Nanobody substitutions against durum wheat heat shock protein 70

Target, heat shock protein 70 from Triticum turgidum subsp. durum: MVQEAEEFAEDRKVRDKVDARNKLEACIYSAQPTANGELGDKMDDGDREKVREAAREAIDWLEANPEADKDDYVEKLKQLEDVCSPAFATAYGNSGGGHDDDAEEDNDQDEL

Starting nanobody, numbered sequentially along the chain: EVQLVESGGGLVQAGGSLRLSCVASGITLGNGALAWYRQPPGNERDWVATIRGGKPLYADSVKGRFTVSRDNAKNTLYLQMNSLEPEDTATYYCWDWNNHIWGQGTLVTVSS

The two are predicted to dock like this:
């Protein structure tokens, strides 16, 4: 009973670290092909390049830091999101996806 | 456990239709940005459509043929695919921008 509870706690800690790494990788897997594909074609050129650079830097960081902990992955994910979220929101507004022409609400929504 | 599960893929003849579903569990999809991506065999994953709130945006390659929608009561994202072409053959993935999670994918094969 106690040994099983301790095993579950250790398993959860390892799982939390792996989950944080997986989320970072998942975000890279969305950012890189998005910037290179049809959504990237709808971005401002500067935003597209920022997303590409951020994704490449995150890949390089992962390779350089195989023993990073959970908090390192969370921080890196935040850094990538801070670049990607505004770029994707701008692409959405530039493409008229639900904005019709007269709105000044090409605002910087935080959600993607 | 937090997961997205796609379904509805299969073999269909060119000109046919399929409806994909992506059911979320362990999280609420809400009004955040949700997307469909697809990965053709041997190629990179590419963006297909995003819906944010009730407002969709589509890749030019699918515009007019595909419709993305969301049913928050069922915690489900949909992709209605009409007038399918062999070039639409791919594994289709749902992606939640806010929660940084991919579905497992559902294979769509369009025969000529």
């Amino acid at each position: 009973m106690v040994q099983e509870a301790e095993e579950f706690a250790e398993d959860r800690k390892v799982r939390d670290k792996v989950d944080a790494r997986n989320k970072l990788e998942a975000c890279i897997y969305s950012a890189q092909p998005t910037a290179n594909g049809e959504l990237g074609d709808k971005m401002d050129d500067g935003d597209r390049e920022k997303v590409r650079e951020a994704a490449r830097e995150a890949i390089d960081w992962l390779e350089a830091n195989p023993e990073a902990d959970k908090d390192d992955y969370v921080e890196k994910l935040k850094q990538l999101e801070d670049v990607c979220s505004p770029a994707f929101a701008t692409a959405y507004g530039n493409s008229g996806g639900g904005h019709d022409d007269d709105a000044e609400e090409d605002n910087d929504q935080d959600e993607l | 456990e937090v997961q997205l599960v796609e379904s509805g893929g299969g073999l269909v003849q060119a000109g046919g239709s399929l409806r994909l579903s992506c059911v979320a569990s362990g999280i609420t999809l809400g009004n955040g940005a949700l997307a469909w991506y697809r990965q053709p065999p041997g190629n990179e994953r590419d963006w297909v459509a995003t819906i944010r709130g009730g407002k969709p945006l589509y890749a030019d390659s699918v515009k007019g043929r595909f419709t993305v929608s969301r049913d928050n009561a069922k915690n489900t994202l949909y992709l209605q695919m009409n007038s399918l072409e062999p070039e639409d053959t791919a594994t289709y993935y749902c992606w939640d921008w806010n929660n940084h999670i991919w579905g497992q994918g559902t294979l769509v094969t369009v025969s000529s």

All structures and outcomes below were predicted by computation, and none was measured in an experiment.

1. G32A left predicted affinity essentially unchanged. Neither glycine nor alanine at this CDR1 position made a lasting contact with the target. Nearby, binder A33 and T50 picked up target F88 while binder W97 lost it, and binder Y37 met target P33. The starting design remained the parent.

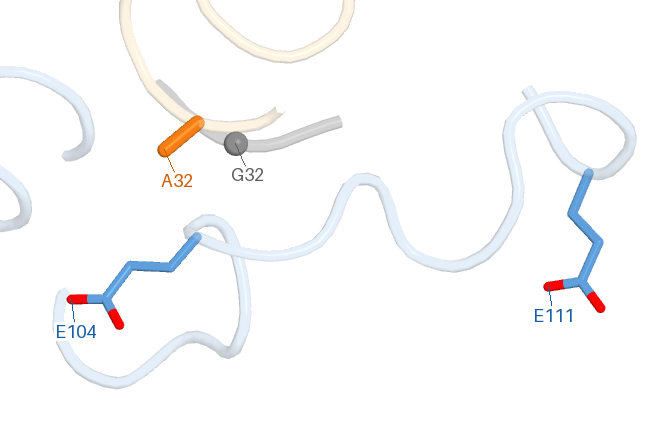
G32A near target E104 and E111, with the old side chain gray, the new one orange and target residues blue. In every panel, a dashed line is a polar contact in that particular model; the text goes by what most predictions agree on, which may be fewer bonds.

2. With W97Q and N99Q together in CDR3, computed binding went down sharply. Binder W97 had rested against target S30 and F88, whereas N99 only grazed target K23. The mutant could not be placed reliably on the target and was dropped. Losing the large aromatic ring was the likelier cause, although the substitutions were not separated.

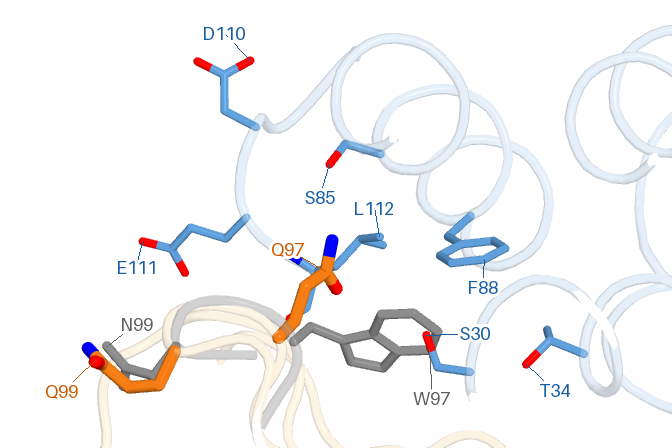
W97Q and N99Q laid onto the parent's pose, with target S30, T34, S85 and F88 among the residues drawn.

3. The CDR2 mutant P56L/A59K was predicted to bind far worse. Binder P56 had brushed target Y92 and G97, and A59 had sat against target E38. Lysine might have paired with that glutamate, but no dependable pose emerged. Crowding at position 59 or loss of the proline's backbone restraint may have been responsible. The parent was kept.

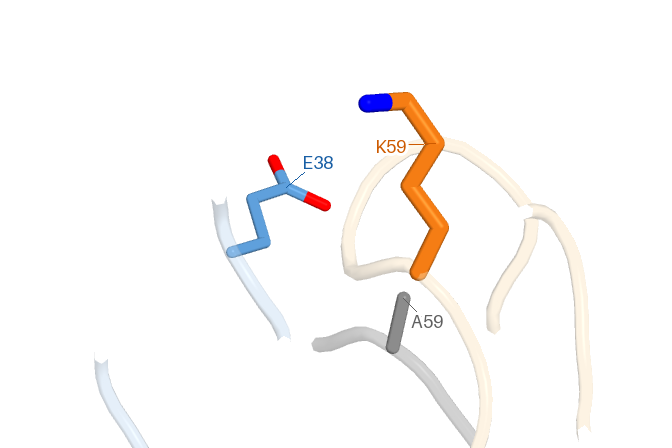
A59K beside target E38.

4. R52H and L57A, both in CDR2, raised predicted affinity. Binder R52 had leaned on target Y92, while H52 had no stable partner. L57 had spanned target K42, Y92 and S95, and A57 kept only Y92. The pose shifted, and binder T50 gained a hydrogen bond to target Y92 while binder W47 moved against the same ring, giving up target E38. The smaller side chains may have let the nanobody settle around the tyrosine, though neither could be credited alone. This mutant became the parent.

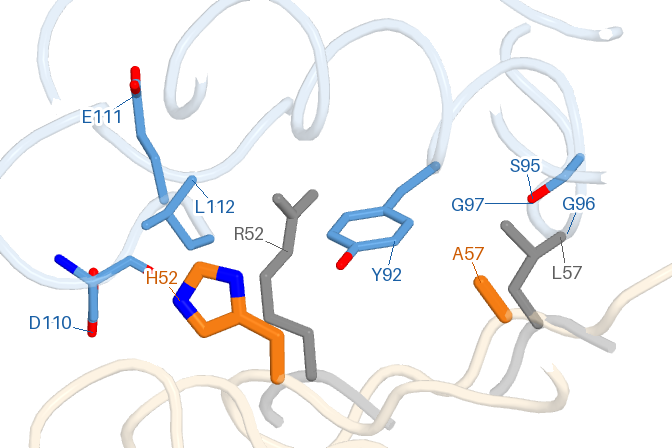
L57A and R52H, with target Y92, S95, G96 and G97 among the residues drawn.

5. On introducing T50N in CDR2, the modelled interface deteriorated severely. Threonine had both packed against target Y92 and hydrogen-bonded to it, whereas the asparagine mutant had no trustworthy pose. Asparagine is also polar, but it lacks the methyl group and holds its polar atoms farther from the backbone, so the fit probably depended on threonine's geometry. T50 was retained.

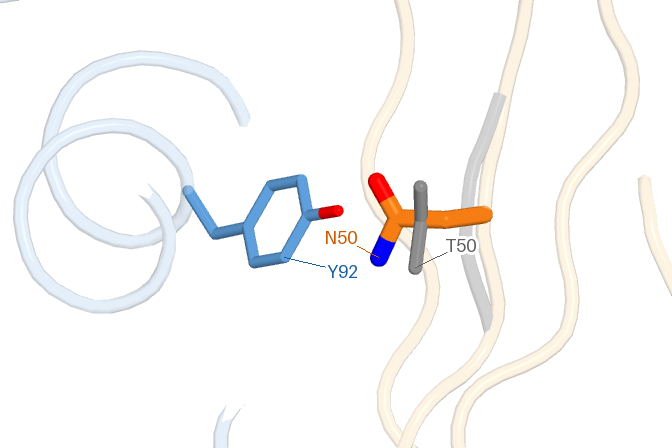
T50N laid onto the parent's pose, next to target Y92.

6. Pairing T50N with H100K in CDR3 gave a mutant far inferior by the score. Binder N50 touched target Y92 without the hydrogen bond, and in a shifted pose binder W47 lost that ring too. K100 replaced histidine's hydrogen bond to target E81 with a salt bridge, but no longer reached target K23 or L77. Since T50N had been damaging alone, it could account for the decline. Neither substitution was kept.

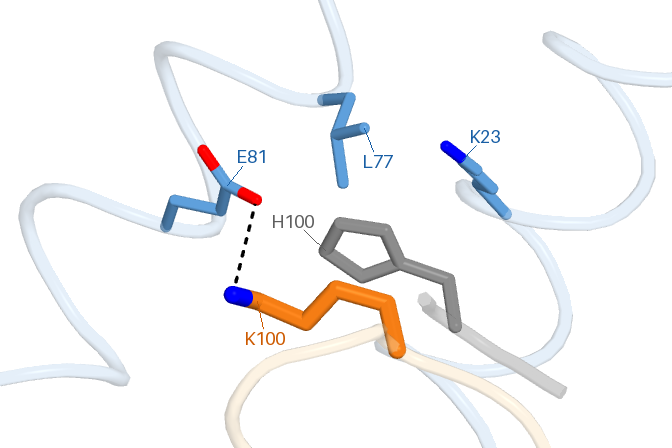
H100K with target K23, L77 and E81.

7. Predicted affinity fell steeply with A33Q in CDR1 and K55F in CDR2. Neither binder position had held a consistent contact in the parent. Q33 now hydrogen-bonded to target S30, and F55 lay among target E38, L39, K42, Y92 and S95. These contacts belonged to a different pose, so they probably displaced the earlier arrangement instead of adding to it. The parent stayed.

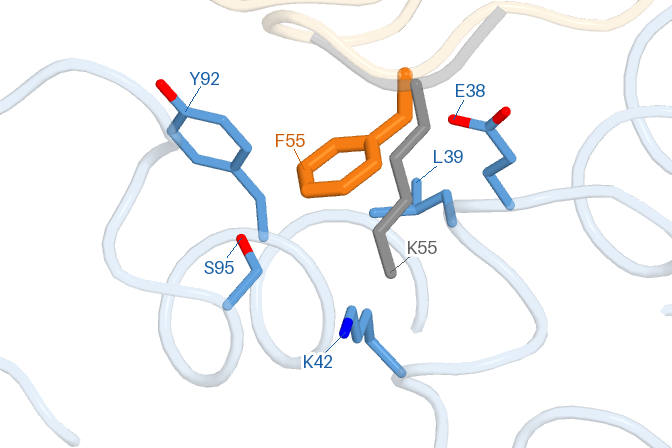
K55F with target E38, L39, K42, Y92 and S95, the old binder laid onto the new pose.

8. G32F in CDR1 plus N98I in CDR3 sent computed binding far down. Neither original residue had engaged the target steadily, and the mutant's placement was too uncertain to read, so contacts offered no explanation. Bulky hydrophobic groups may have disturbed the two loops. The mutant was discarded.

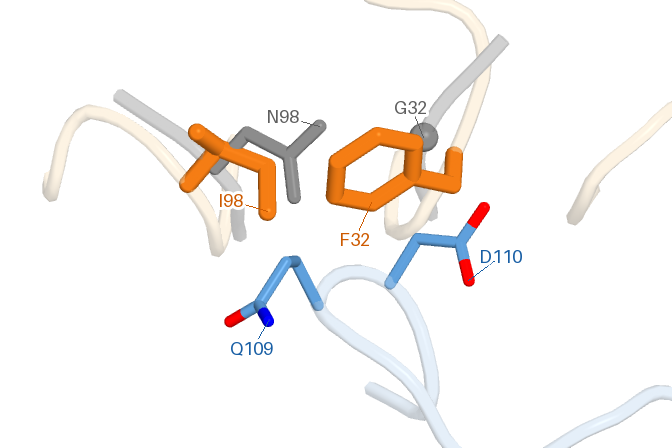
N98I and G32F laid onto the parent's pose, near target Q109 and D110.

9. The modelled interface improved with A33W and H100K. Where binder A33 had made no lasting contact, W33 covered target S85, F88, A89 and Y92 and hydrogen-bonded to Y92. K100 kept histidine's contacts with target K23, L77 and E81, added C27, and formed a salt bridge with E81. Binder W97 also gained target E81 and S85. The indole appeared to suit an aromatic patch on the helix, and lysine offered both a packing chain and a complementary charge, but their shares were not resolved. Both entered the new parent.

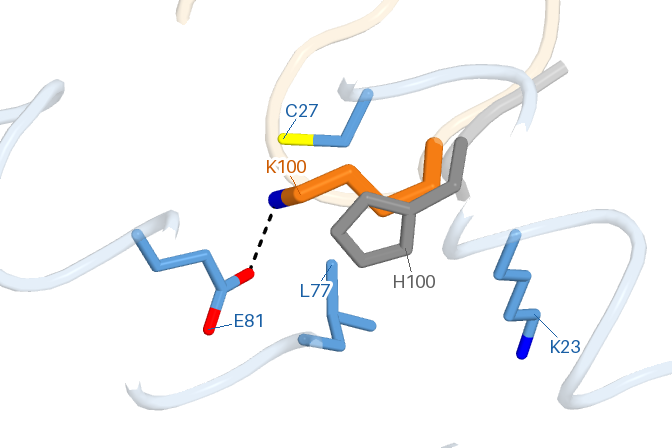
H100K among target K23, C27, L77 and E81.

10. The mutant carrying G32N and T50I was predicted to bind worse. Binder position 32 stayed out of contact. I50 packed against target F88 and Y92 but could not make threonine's hydrogen bond, while binder W47 lost target Y92 and binder W33 lost target S85. As with asparagine, the result suggested a need for threonine's hydroxyl, although G32N may have contributed. The parent was unchanged.

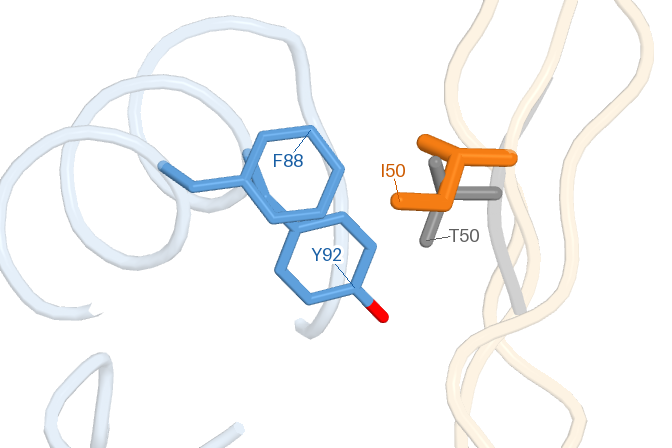
T50I with target F88 and Y92.

11. G30S in CDR1 with K100R produced a large fall in predicted affinity. Neither residue at binder position 30 held the target. R100 preserved the salt bridge to target E81 and the contacts with K23, C27 and L77, but stopped packing against E81. The hydrogen bonds from binder T50 to target Y92 and binder Y37 to target S30 disappeared. The broader guanidinium group or the loss of a flexible glycine may have unsettled the fit. Neither was carried forward.

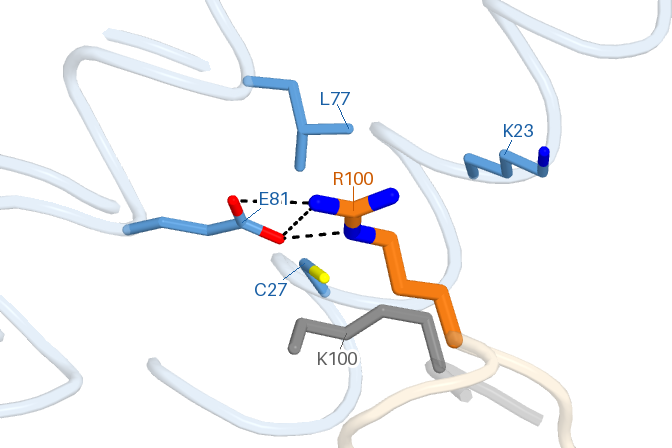
K100R among target K23, C27, L77 and E81.

12. Computed binding dropped heavily for K55L/P56T. Binder K55 had touched H99 in the target's tail, and P56 had skimmed target G97 and G98. No reliable pose was obtained, and the mutant was set aside. Such light contacts hardly explained the loss. Both mutants lacking P56 had now behaved this way, suggesting a role in shaping CDR2, though each carried a second substitution.

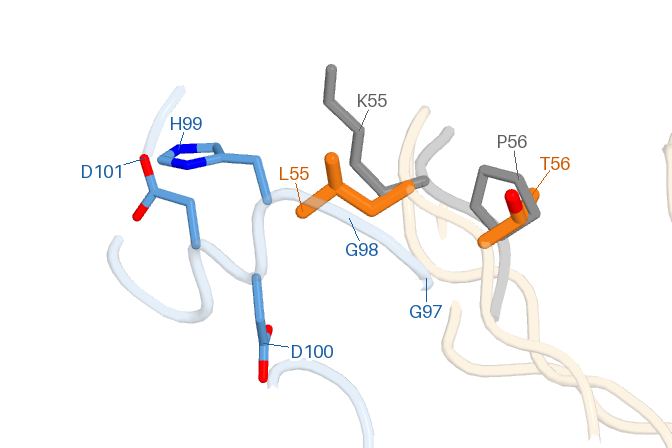
K55L and P56T laid onto the parent's pose, beside target G97, G98, H99, D100 and D101.

13. Y58N in CDR2 scored about level with the parent. Tyrosine and asparagine alike made only glancing contact with target S95, so this ring seemed to contribute little. The hydrogen bond from binder Y37 to target S30 vanished without evident cost. Y58 was kept.

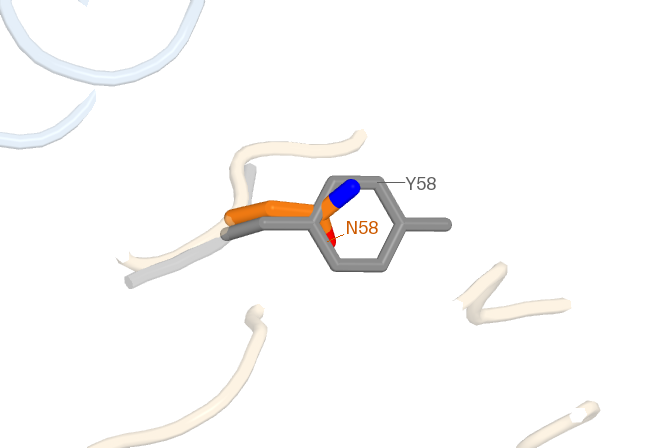
Y58N, with no target residue close enough to be drawn.

14. With L29I in CDR1 and N98D in CDR3, the modelled interface deteriorated greatly. Binder position 29 remained out of contact, and D98 lost asparagine's contact with target E111. Binder W33 again let go of target S85, and binder W47 of target Y92. Aspartate may have been repelled by the target's acidic tail, or isoleucine may have altered CDR1 packing. The parent stood.

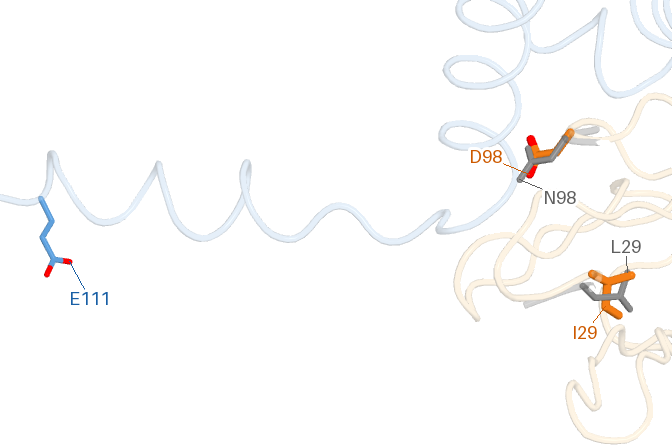
N98D and L29I, with target E111.

15. Predicted affinity rose with N98S alone. Like aspartate, serine gave up the contact with target E111, so that contact was evidently dispensable. Binder W47 gained target S95, while binder K55 lost target H99 and binder W97 lost target C84. These changes did not clearly explain the gain; a small, neutral residue may simply have suited the CDR3 turn. This mutant became the parent.

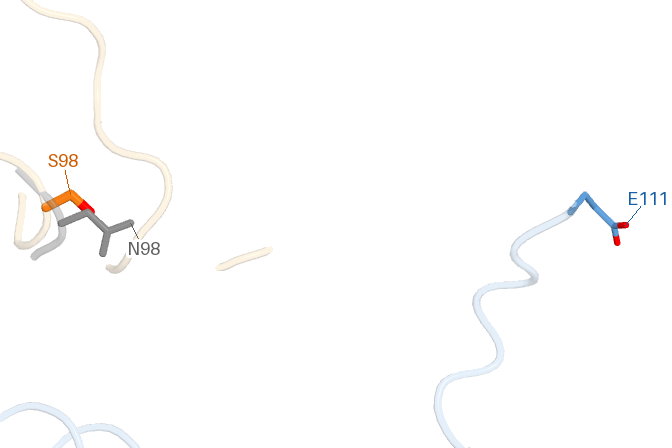
N98S near target E111.

16. A57I made no appreciable difference to computed binding. Both side chains rested on target Y92. Binder W47 exchanged target S95 for E38, and binder K63 lost its hydrogen bond to the backbone of target S95. The position apparently tolerated extra bulk without benefiting from it, and A57 stayed.

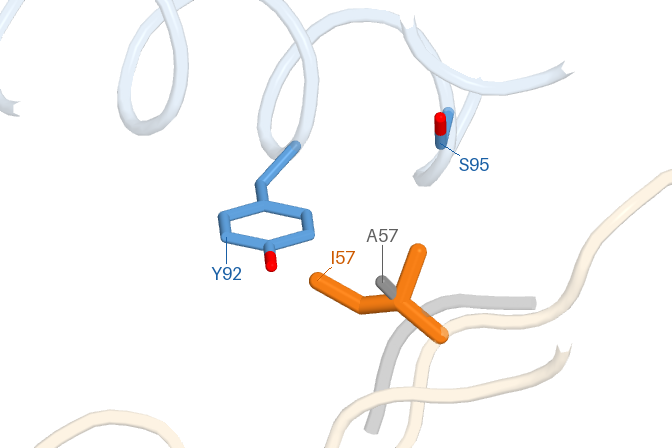
A57I with target Y92 and S95.

The best design overall was mutant 15, carrying A33W, R52H, L57A, N98S and H100K. It was predicted to bind far better than the starting nanobody, with a confidently modelled interface.

Final sequence: EVQLVESGGGLVQAGGSLRLSCVASGITLGNGWLAWYRQPPGNERDWVATIHGGKPAYADSVKGRFTVSRDNAKNTLYLQMNSLEPEDTATYYCWDWSNKIWGQGTLVTVSS

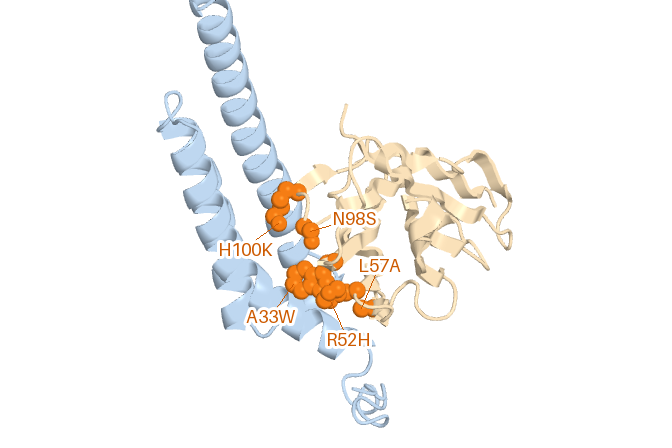
The final complex, with the target pale blue, the binder pale orange and side chains that differ from the start shown as orange spheres.

The predictions favored a binder that covered the target's helical face with aromatic rings. Binder W33 lay over target S85, F88, A89 and Y92, and binder W47, T50 and A57 also met Y92. Threonine at position 50 supplied both packing and a hydrogen bond, while position 57 accepted alanine or isoleucine. Binder W95, W97 and W102 together covered target A26, C27, Y29, S30, E81 and F88.

Polar groups completed the modelled site. Binder K100 paired with target E81, binder D60 paired with target K42, binder S61 hydrogen-bonded to target E38, and binder Y37 to target T34. Many of these anchors were framework residues that were never varied. Small, neutral serine was preferred at binder position 98.

The predictions argued most directly against asparagine at binder position 50. With less certainty, because the substitutions came in pairs, they disfavored isoleucine there, replacing W97 or P56, phenylalanine at 55, arginine at 100, and an acidic or bulky hydrophobic residue at 98. Added contacts were favored when the arrangement around target Y92 was preserved.